# Mutating an antibody Fv against a Rhodococcus DUF2757 family protein

The target is a DUF2757 family protein from Rhodococcus: MSDNSYKLCHRCATAITNDDYSAFDFDNAEKAKEKAIDFVEKAGLIVIDVDETELRGSCDACGEDFDGPGHTAEPQ

The starting Fv has heavy (HC) and light (LC) chains, each numbered sequentially: VH: QVQLVQSGAEVKKPGASVKVSCKASGYTFTNYNLNWVRQAPGQGLEWMGDIQFLLDMTQYDKKFQGRVTMTRDTSISTAYMELSRLRSDDTAVYYCARGPYASSRRGDEPVWGQGTTVTVSS VL: DIQMTQSPSFLSASVGDRVTITCRASQGVSKYVAWYQQKPEKAPKRLIYAASILASGVPSRFSGSGSGTEFTLTISSLQPEDFATYYCQQHHSSPKTFGQGTKLEIK

Here is the predicted structure of the unmutated complex.
């Protein structure tokens, strides 16, 4: 069975869990916001682990690279 | 049960400040954004700002910038909204509201406090 | 700021009527619009989120549609408990603005 887990940065995990994309405005991150919205439209409902884990790579929602605390998620 | 309980009604004079508290119970306080929304008598809902706990961030509507401060004490699961230099048109019911949780598993509906009436009169 | 403009501001209808309320955003907000119901002296209750998803516990006579700048809330067969004020809100951009409201009254 293929495990399609996602890696999400804090900003994307927060936005998706709260259905609220306004935090991107403070970072002037309009392209990241657009990518995250597109991701959610394609992925549908996902289950995000609220516990942080150390992750490395690009955020599957917004595409920005990160190395540090983030969140894993799975399709529902 | 998930609940937000706000502090009691306040009567203030113009120029004063008011600080409204919002105590949360029944959920993990820091997992959800917390919004402040007000409603003047006979008027619609007006978003004032929010606290985004996981991002350690607060946002304010520009119309309140410089007059509003939103803080929290996570040790007692309580948020605060303070509005300074009050004017008569700040008379309203002030609500705290937990944002939704869009994932499918847990308490996914917004939860609102009971509201706090603030009356500003000379 | 993104303005949310509701239409109509007031609506008079009878039990059993089909009612449609619209909300227009001044800029694109994708599908990030929620609809709230508020009864006098009560806090609002969410009916619809993500433009079209029915919130938990909300009767199926409520439905929502739209994306981008234009959104609708429809009540297919009005019930006595549906007489209230309805608000849209966008969750796309800060500030997270509400529409001005639509008061639905019994005819």
């Amino acid at each position: 069975m293929s495990d399609n887990s996602y890696k999400l940065c804090h900003r994307c995990a927060t936005a998706i869990t709260n259905d609220d994309y306004s935090a991107f405005d403070f970072d002037n991150a309009e392209k990241a916001k657009e990518k995250a919205i597109d991701f959610v439209e394609k992925a549908g409902l996902i289950v995000i682990d609220v516990d942080e884990t150390e992750l490395r790579g690009s955020c599957d929602a917004c595409g920005e690279d990160f190395d540090g605390p983030g969140h894993t998620a799975e399709p529902q | 049960q998930v609940q937000l309980v706000q502090s009691g009604a306040e009567v203030k004079k113009p120029g004063a400040s008011v600080k409204v508290s919002c105590k949360a119970s029944g959920y993990t306080f820091t997992n959800y954004n917390l919004n402040w929304v007000r409603q003047a008598p006979g008027q619609g809902l007006e978003w004032m700002g929010d606290i985004q706990f996981l991002l350690d961030m607060t946002q304010y509507d520009k119309k309140f910038q410089g007059r509003v401060t939103m803080t929290r004490d996570t040790s007692i699961s309580t948020a605060y909204m303070e509005l300074s230099r009050l004017r008569s048109d700040d008379t309203a019911v002030y609500y705290c509201a937990r944002g939704p949780y869009a994932s499918s598993r847990r308490g996914d509906e917004p939860v609102w406090g009971q509201g706090t009436t603030v009356t500003v009169s000379s | 700021d993104i303005q949310m403009t509701q239409s109509p501001s007031f609506l008079s209808a009878s039990v059993g009527d089909r009612v449609t309320i619209t909300c227009r955003a001044s800029q694109g907000v994708s599908k990030y619009v929620a609809w709230y119901q508020q009864k006098p002296e009560k806090a609002p209750k969410r009916l619809i989120y993500a433009a079209s998803i029915l919130a938990s516990g909300v009767p199926s006579r409520f439905s929502g549609s739209g994306s981008g700048t234009e959104f609708t809330l429809t009540i297919s067969s009005l019930q006595p408990e549906d007489f209230a004020t309805y608000y849209c809100q966008q969750h796309h951009s800060s500030p997270k603005t509400f529409g001005q409201g639509t008061k639905l009254e019994i005819k």

Every structure and binding outcome described here is computed rather than measured.

## HC Q59L and Y101H

Together, HC Q59L and Y101H are predicted to impair binding. In the starting design, HC Gln59 hydrogen-bonds to target Ser22, and HC Tyr101 lies against target Thr17 and Val50. Leucine cannot form that bond and histidine offers less surface, but the candidate has no reliable pose to confirm either explanation.

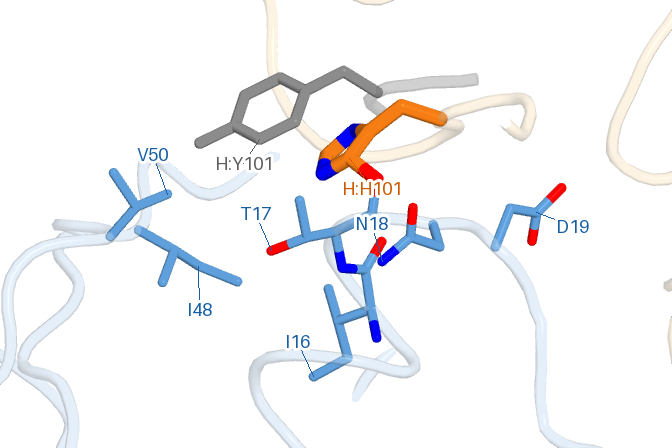
HC Y101H near target Thr17 and Val50, with the old side chain gray, the new one orange and target residues blue. The close-ups each come from a single predicted structure, whose polar contacts are dashed; the text follows the consensus of the predictions, so the two can differ.

## HC Y32T, L55Y, Q59M and Y101N

Computed binding goes down sharply with HC Y32T, L55Y, Q59M and Y101N. HC Leu55 normally rests on target His10, Arg11 and Thr14, where tyrosine may be too bulky. The contacts of HC Gln59 and Tyr101 are also at risk, though the new geometry is uncertain.

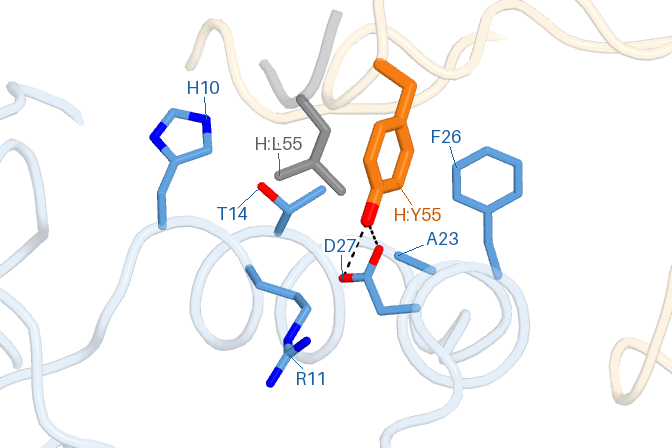
HC L55Y beside target His10, Arg11 and Thr14.

## HC N33Q, Y101V and S103T with LC Y49D

This combination is expected to hurt. HC Asn33 fits against target Asn18, and a longer amide may not. LC Y49D could also bring a negative charge near target Asp19. Without a dependable model of the complex, both ideas remain conjecture.

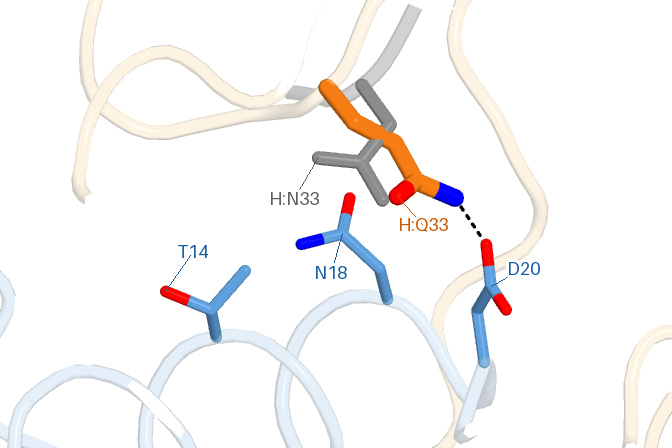
HC N33Q with target Thr14, Asn18 and Asp20.

## HC Y32F, N33S, L54F and S103G

These four mutations are computed to be strongly unfavorable. Of the replaced residues, only HC Asn33 makes substantial contact, with target Asn18. Shortening it may cost packing, but the candidate cannot be placed with confidence, and no mutation is isolated.

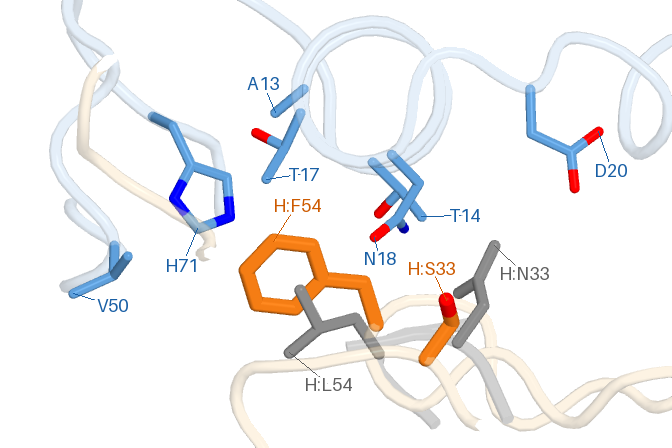
HC L54F and N33S near target Thr14, Asn18 and His71.

## HC L55G

On its own, HC L55G is predicted to impair binding. Glycine keeps none of leucine's contacts with target His10, Arg11 and Thr14, suggesting that this helix face benefits from nonpolar cover. The starting design remains the incumbent.

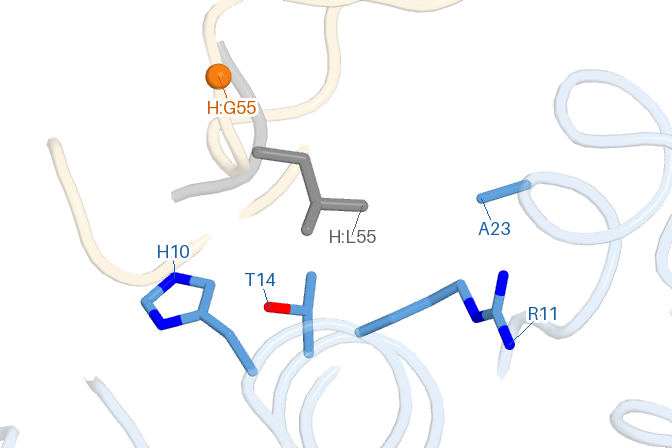
HC L55G opposite target His10, Arg11 and Thr14.

## LC H92Y

With LC H92Y, computed binding goes up, and the candidate becomes the incumbent. This CDR-L3 position keeps its backbone hydrogen bond and packing with target Lys33, while the larger ring also reaches the nonpolar target Ile37. Elsewhere, LC Ser93 gains a hydrogen bond to target Asp25, and HC Ala102 meets target Asp19.

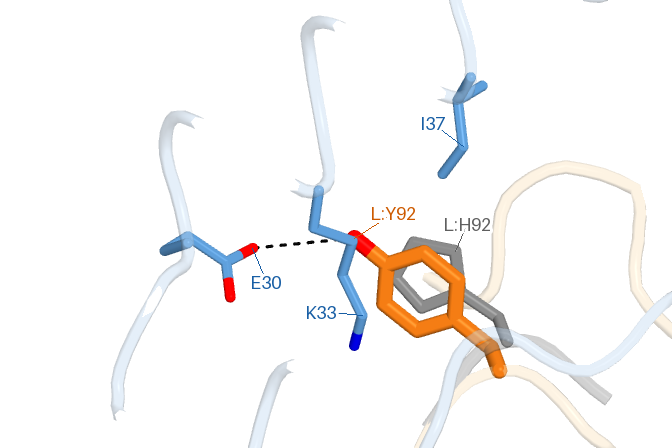
LC H92Y beside target Glu30, Lys33 and Ile37.

## HC L55S with LC S30M

Pairing HC L55S with LC S30M is expected to hurt badly. No trustworthy pose emerges, but LC Ser30 only grazes target Ile37, whereas HC Leu55 covers three target residues. Given the glycine result, losing leucine is a plausible cause.

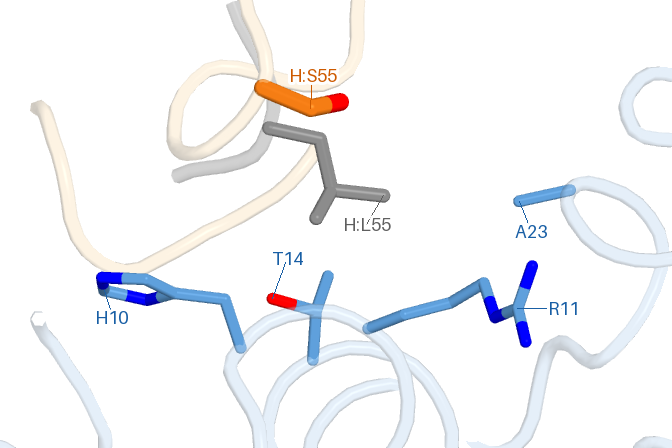
HC L55S near target His10, Arg11 and Thr14.

## HC S104A with LC H91S

HC S104A and LC H91S are predicted to improve binding, and both are carried forward. HC Ala104 turns a glancing contact into a backbone hydrogen bond with target Ile46 and packing against target Val47. LC Ser91 retains the backbone bond to target Tyr21, bonds to the backbone of target Asp19 and nestles against target Asp20. Smaller side chains may allow a closer approach, though their contributions cannot be separated.

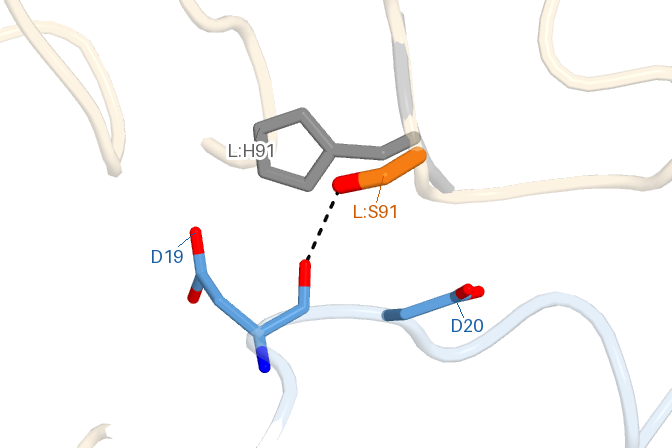
LC H91S with target Asp19 and Asp20.

## HC Y101Q

HC Y101Q leaves computed binding about level, so the incumbent stays. Tyrosine contacts target Thr17 and Val50 and bonds to the backbone of target Ile48; glutamine merely brushes target Thr17. Backbone bonds from HC Asn33 and Ala102 also disappear. The contacts do not explain why so little changes.

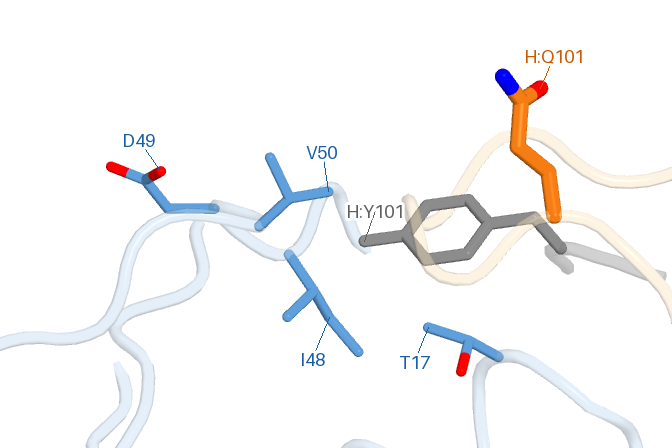
HC Y101Q near target Thr17, Ile48 and Val50.

## LC Y92H

The reversal LC Y92H is computed to be roughly neutral and is not adopted. Histidine preserves the backbone bond to target Lys33 but loses packing there and on target Ile37. Tyrosine's earlier advantage may matter less once LC Ser91 and HC Ala104 are present.

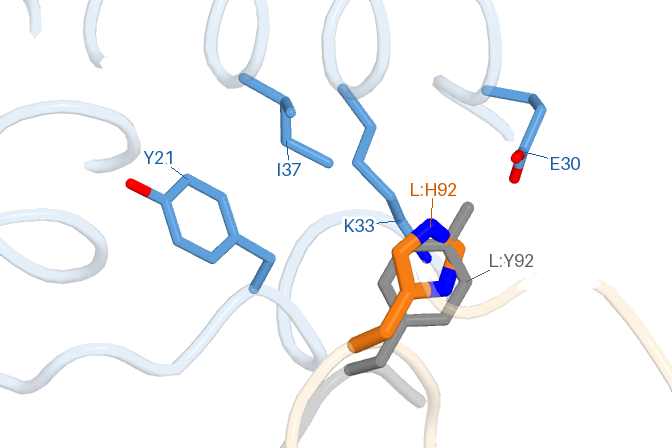
LC Y92H beside target Lys33 and Ile37.

## HC P100F with LC S94M

Little change is expected from HC P100F and LC S94M, and neither is kept. LC Met94 retains the backbone bond to target Asp25 and adds contact with target Ser22, while HC Phe100 gives up proline's packing on target Asn18. Gain and loss may cancel.

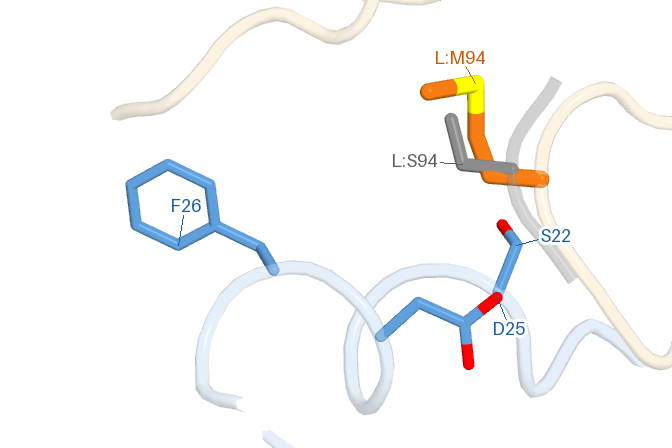
LC S94M with target Ser22, Asp25 and Phe26.

## HC N31S, P100G, Y101Q and D108H

This set is computed to be favorable, and all four mutations enter the incumbent. HC Gln101 takes over the backbone bond to target Thr17 from HC Ala102 and lies against target Thr17 and Ile48. HC Ser31 still touches target Val50, while HC position 108 makes no lasting contact before or after. Since HC Y101Q alone is neutral, the flexible HC Gly100 may let CDR-H3 settle differently, but no candidate tests that separately.

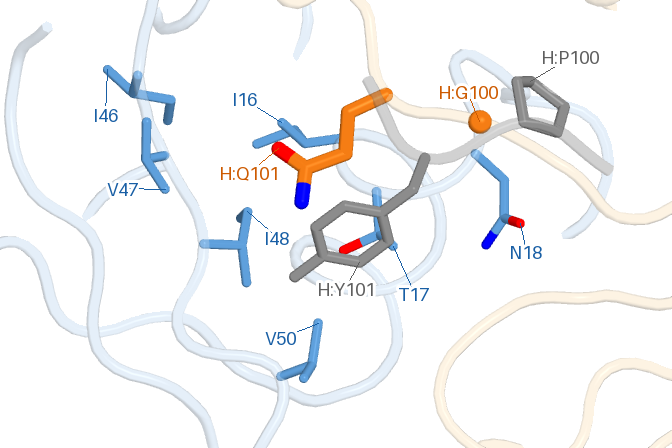
HC Y101Q and P100G near target Thr17, Asn18 and Ile48.

## HC S31K, Q52D, L54M and Q101Y

Computed binding goes down with HC S31K, Q52D, L54M and Q101Y. HC Lys31 gains a salt bridge to target Asp51, and HC Asp52 a hydrogen bond to target His10. However, HC position 101 loses its backbone bond to target Thr17, and HC Asn33 lets go of target Asn18. These losses apparently outweigh the new polar contacts.

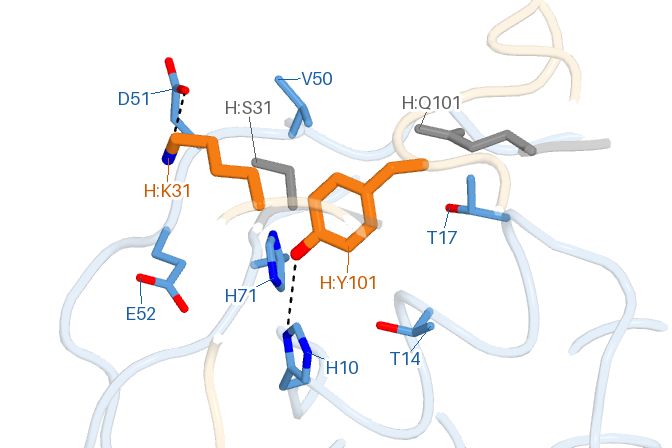
HC Q101Y and S31K near target Thr17, Val50 and Asp51, with the old binder overlaid on the new pose.

## HC Q101H with LC Y92E

HC Q101H combined with LC Y92E is expected to hurt. Both positions keep their backbone bonds, but HC His101 loses target Ile48 and LC Glu92 loses target Ile37. The glutamate forms a salt bridge with target Lys33, yet repulsion from nearby target Glu30 may offset it.

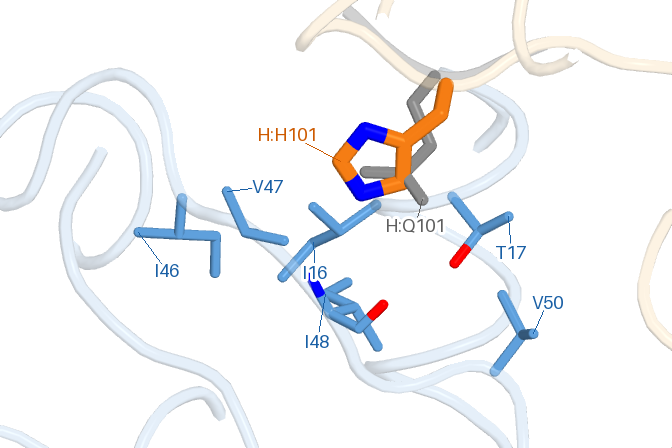
HC Q101H beside target Thr17 and Ile48.

## HC G99K and A102F with LC Y49F and S93I

These mutations are predicted to impair binding severely. LC Ile93 lacks the hydroxyl for serine's bond to target Asp25, and HC Gln101 loses its backbone bond to target Thr17. HC Lys99 reaches target Asn18, but HC Phe102 finds little contact. Added bulk may displace CDR-H3.

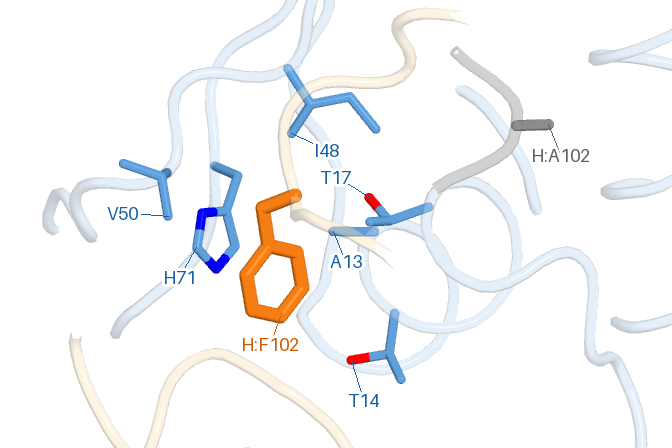
HC A102F near target Thr17 and Ile48, with the old binder superposed on the new pose.

## HC L54M

Computed binding hardly moves with HC L54M, so leucine stays. Methionine maintains the backbone bond to target His10 and packing on target His71, and also reaches target Thr14 and Val50. The cost of ordering a flexible side chain may absorb that gain.

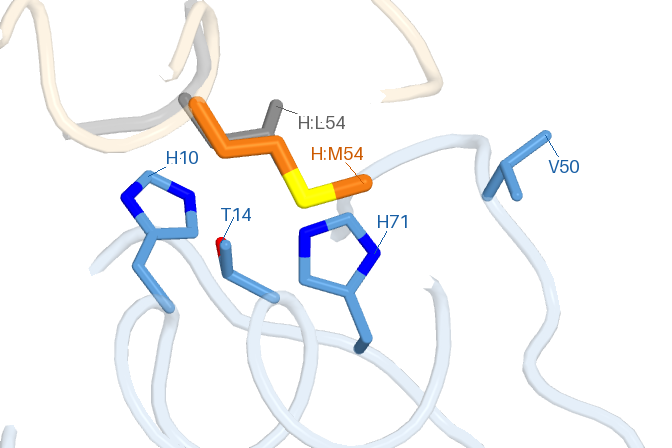
HC L54M among target His10, Thr14, Val50 and His71.

## HC Q101Y with LC S30R

The pair HC Q101Y and LC S30R is computed to be unfavorable. HC Tyr101 still holds target Thr17 and trades packing on target Ile48 for a bond to its backbone. LC Arg30, replacing a marginal contact, lies on target Ile37 and forms salt bridges with target Asp38 and Glu41. These contacts do not account for the decline, although exposed salt bridges often contribute little.

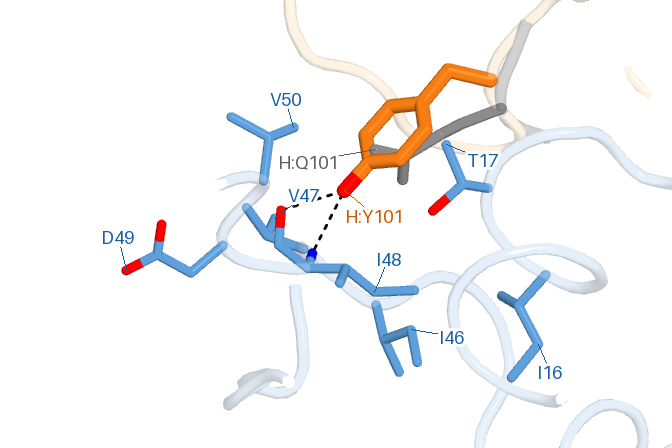
HC Q101Y with target Thr17, Ile48 and Val50.

## HC G100R and A102M with LC Y32N and A50D

This candidate is predicted to impair binding and is set aside. HC Met102 gains broad contact, including target Ala13, Ile48 and His71, and HC Arg100 bonds through its backbone to target Asn18 as HC Asn33 loses its own bond there. LC Asn32 gives up target Ile37, and LC Asp50 approaches the like-charged target Asp19. The losses and repulsion may outweigh the extra packing.

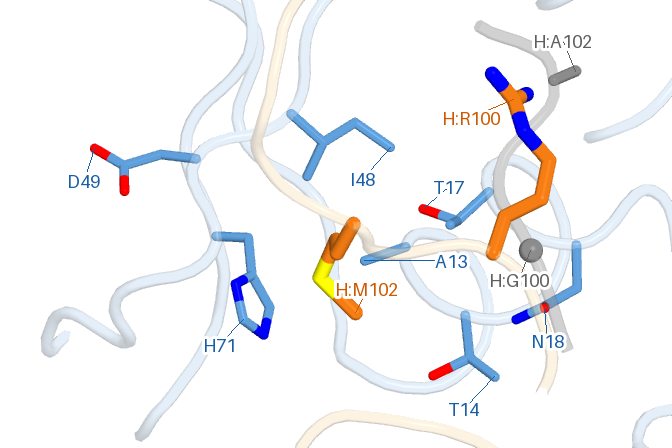
HC A102M and G100R near target Thr17, Asn18 and Ile48, with the old binder laid over the new pose.

## The resulting Fv

The best design carries HC N31S, P100G, Y101Q, S104A and D108H with LC H91S and H92Y. Its predicted binding is far better than that of the starting Fv, and its interface is modelled with moderate confidence.

Its sequence is: VH: QVQLVQSGAEVKKPGASVKVSCKASGYTFTSYNLNWVRQAPGQGLEWMGDIQFLLDMTQYDKKFQGRVTMTRDTSISTAYMELSRLRSDDTAVYYCARGGQASARRGHEPVWGQGTTVTVSS VL: DIQMTQSPSFLSASVGDRVTITCRASQGVSKYVAWYQQKPEKAPKRLIYAASILASGVPSRFSGSGSGTEFTLTISSLQPEDFATYYCQQSYSSPKTFGQGTKLEIK

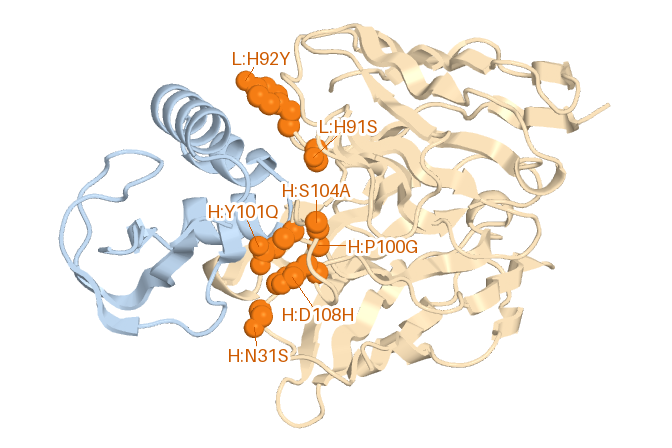
The final complex, with the target pale blue, the binder pale orange and mutated side chains as orange spheres.

## What this target wants from a binder

The predictions favor close backbone contact: HC Gln101 with target Thr17, HC Asn33 with target Asn18, and LC Ser91 with target Tyr21. Small residues at HC 99, 100, 102 and 104 and LC 91 appear to suit this arrangement, though all are tested only in combinations. Glutamine at HC 101 shows no advantage by itself.

Around this center, the models favor leucine at HC 55 against the target helix and retain HC Met57 on target Ala23 and Phe26. Tyrosines at LC 32 and 92 cover target Ile37, the latter with a context-dependent benefit. Polar partners complete the surface: HC Gln59 for target Ser22, LC Ser93 for target Asp25, and LC Lys96 for target Asp20.

The predictions disfavor shrinking HC Leu55 and, less directly, crowding CDR-H3 or adding acids near target Asp19 and Glu30. No candidate with an added salt bridge improves computed binding, so preserving the bonds to target Thr17 and Asn18 appears more useful than collecting new contacts.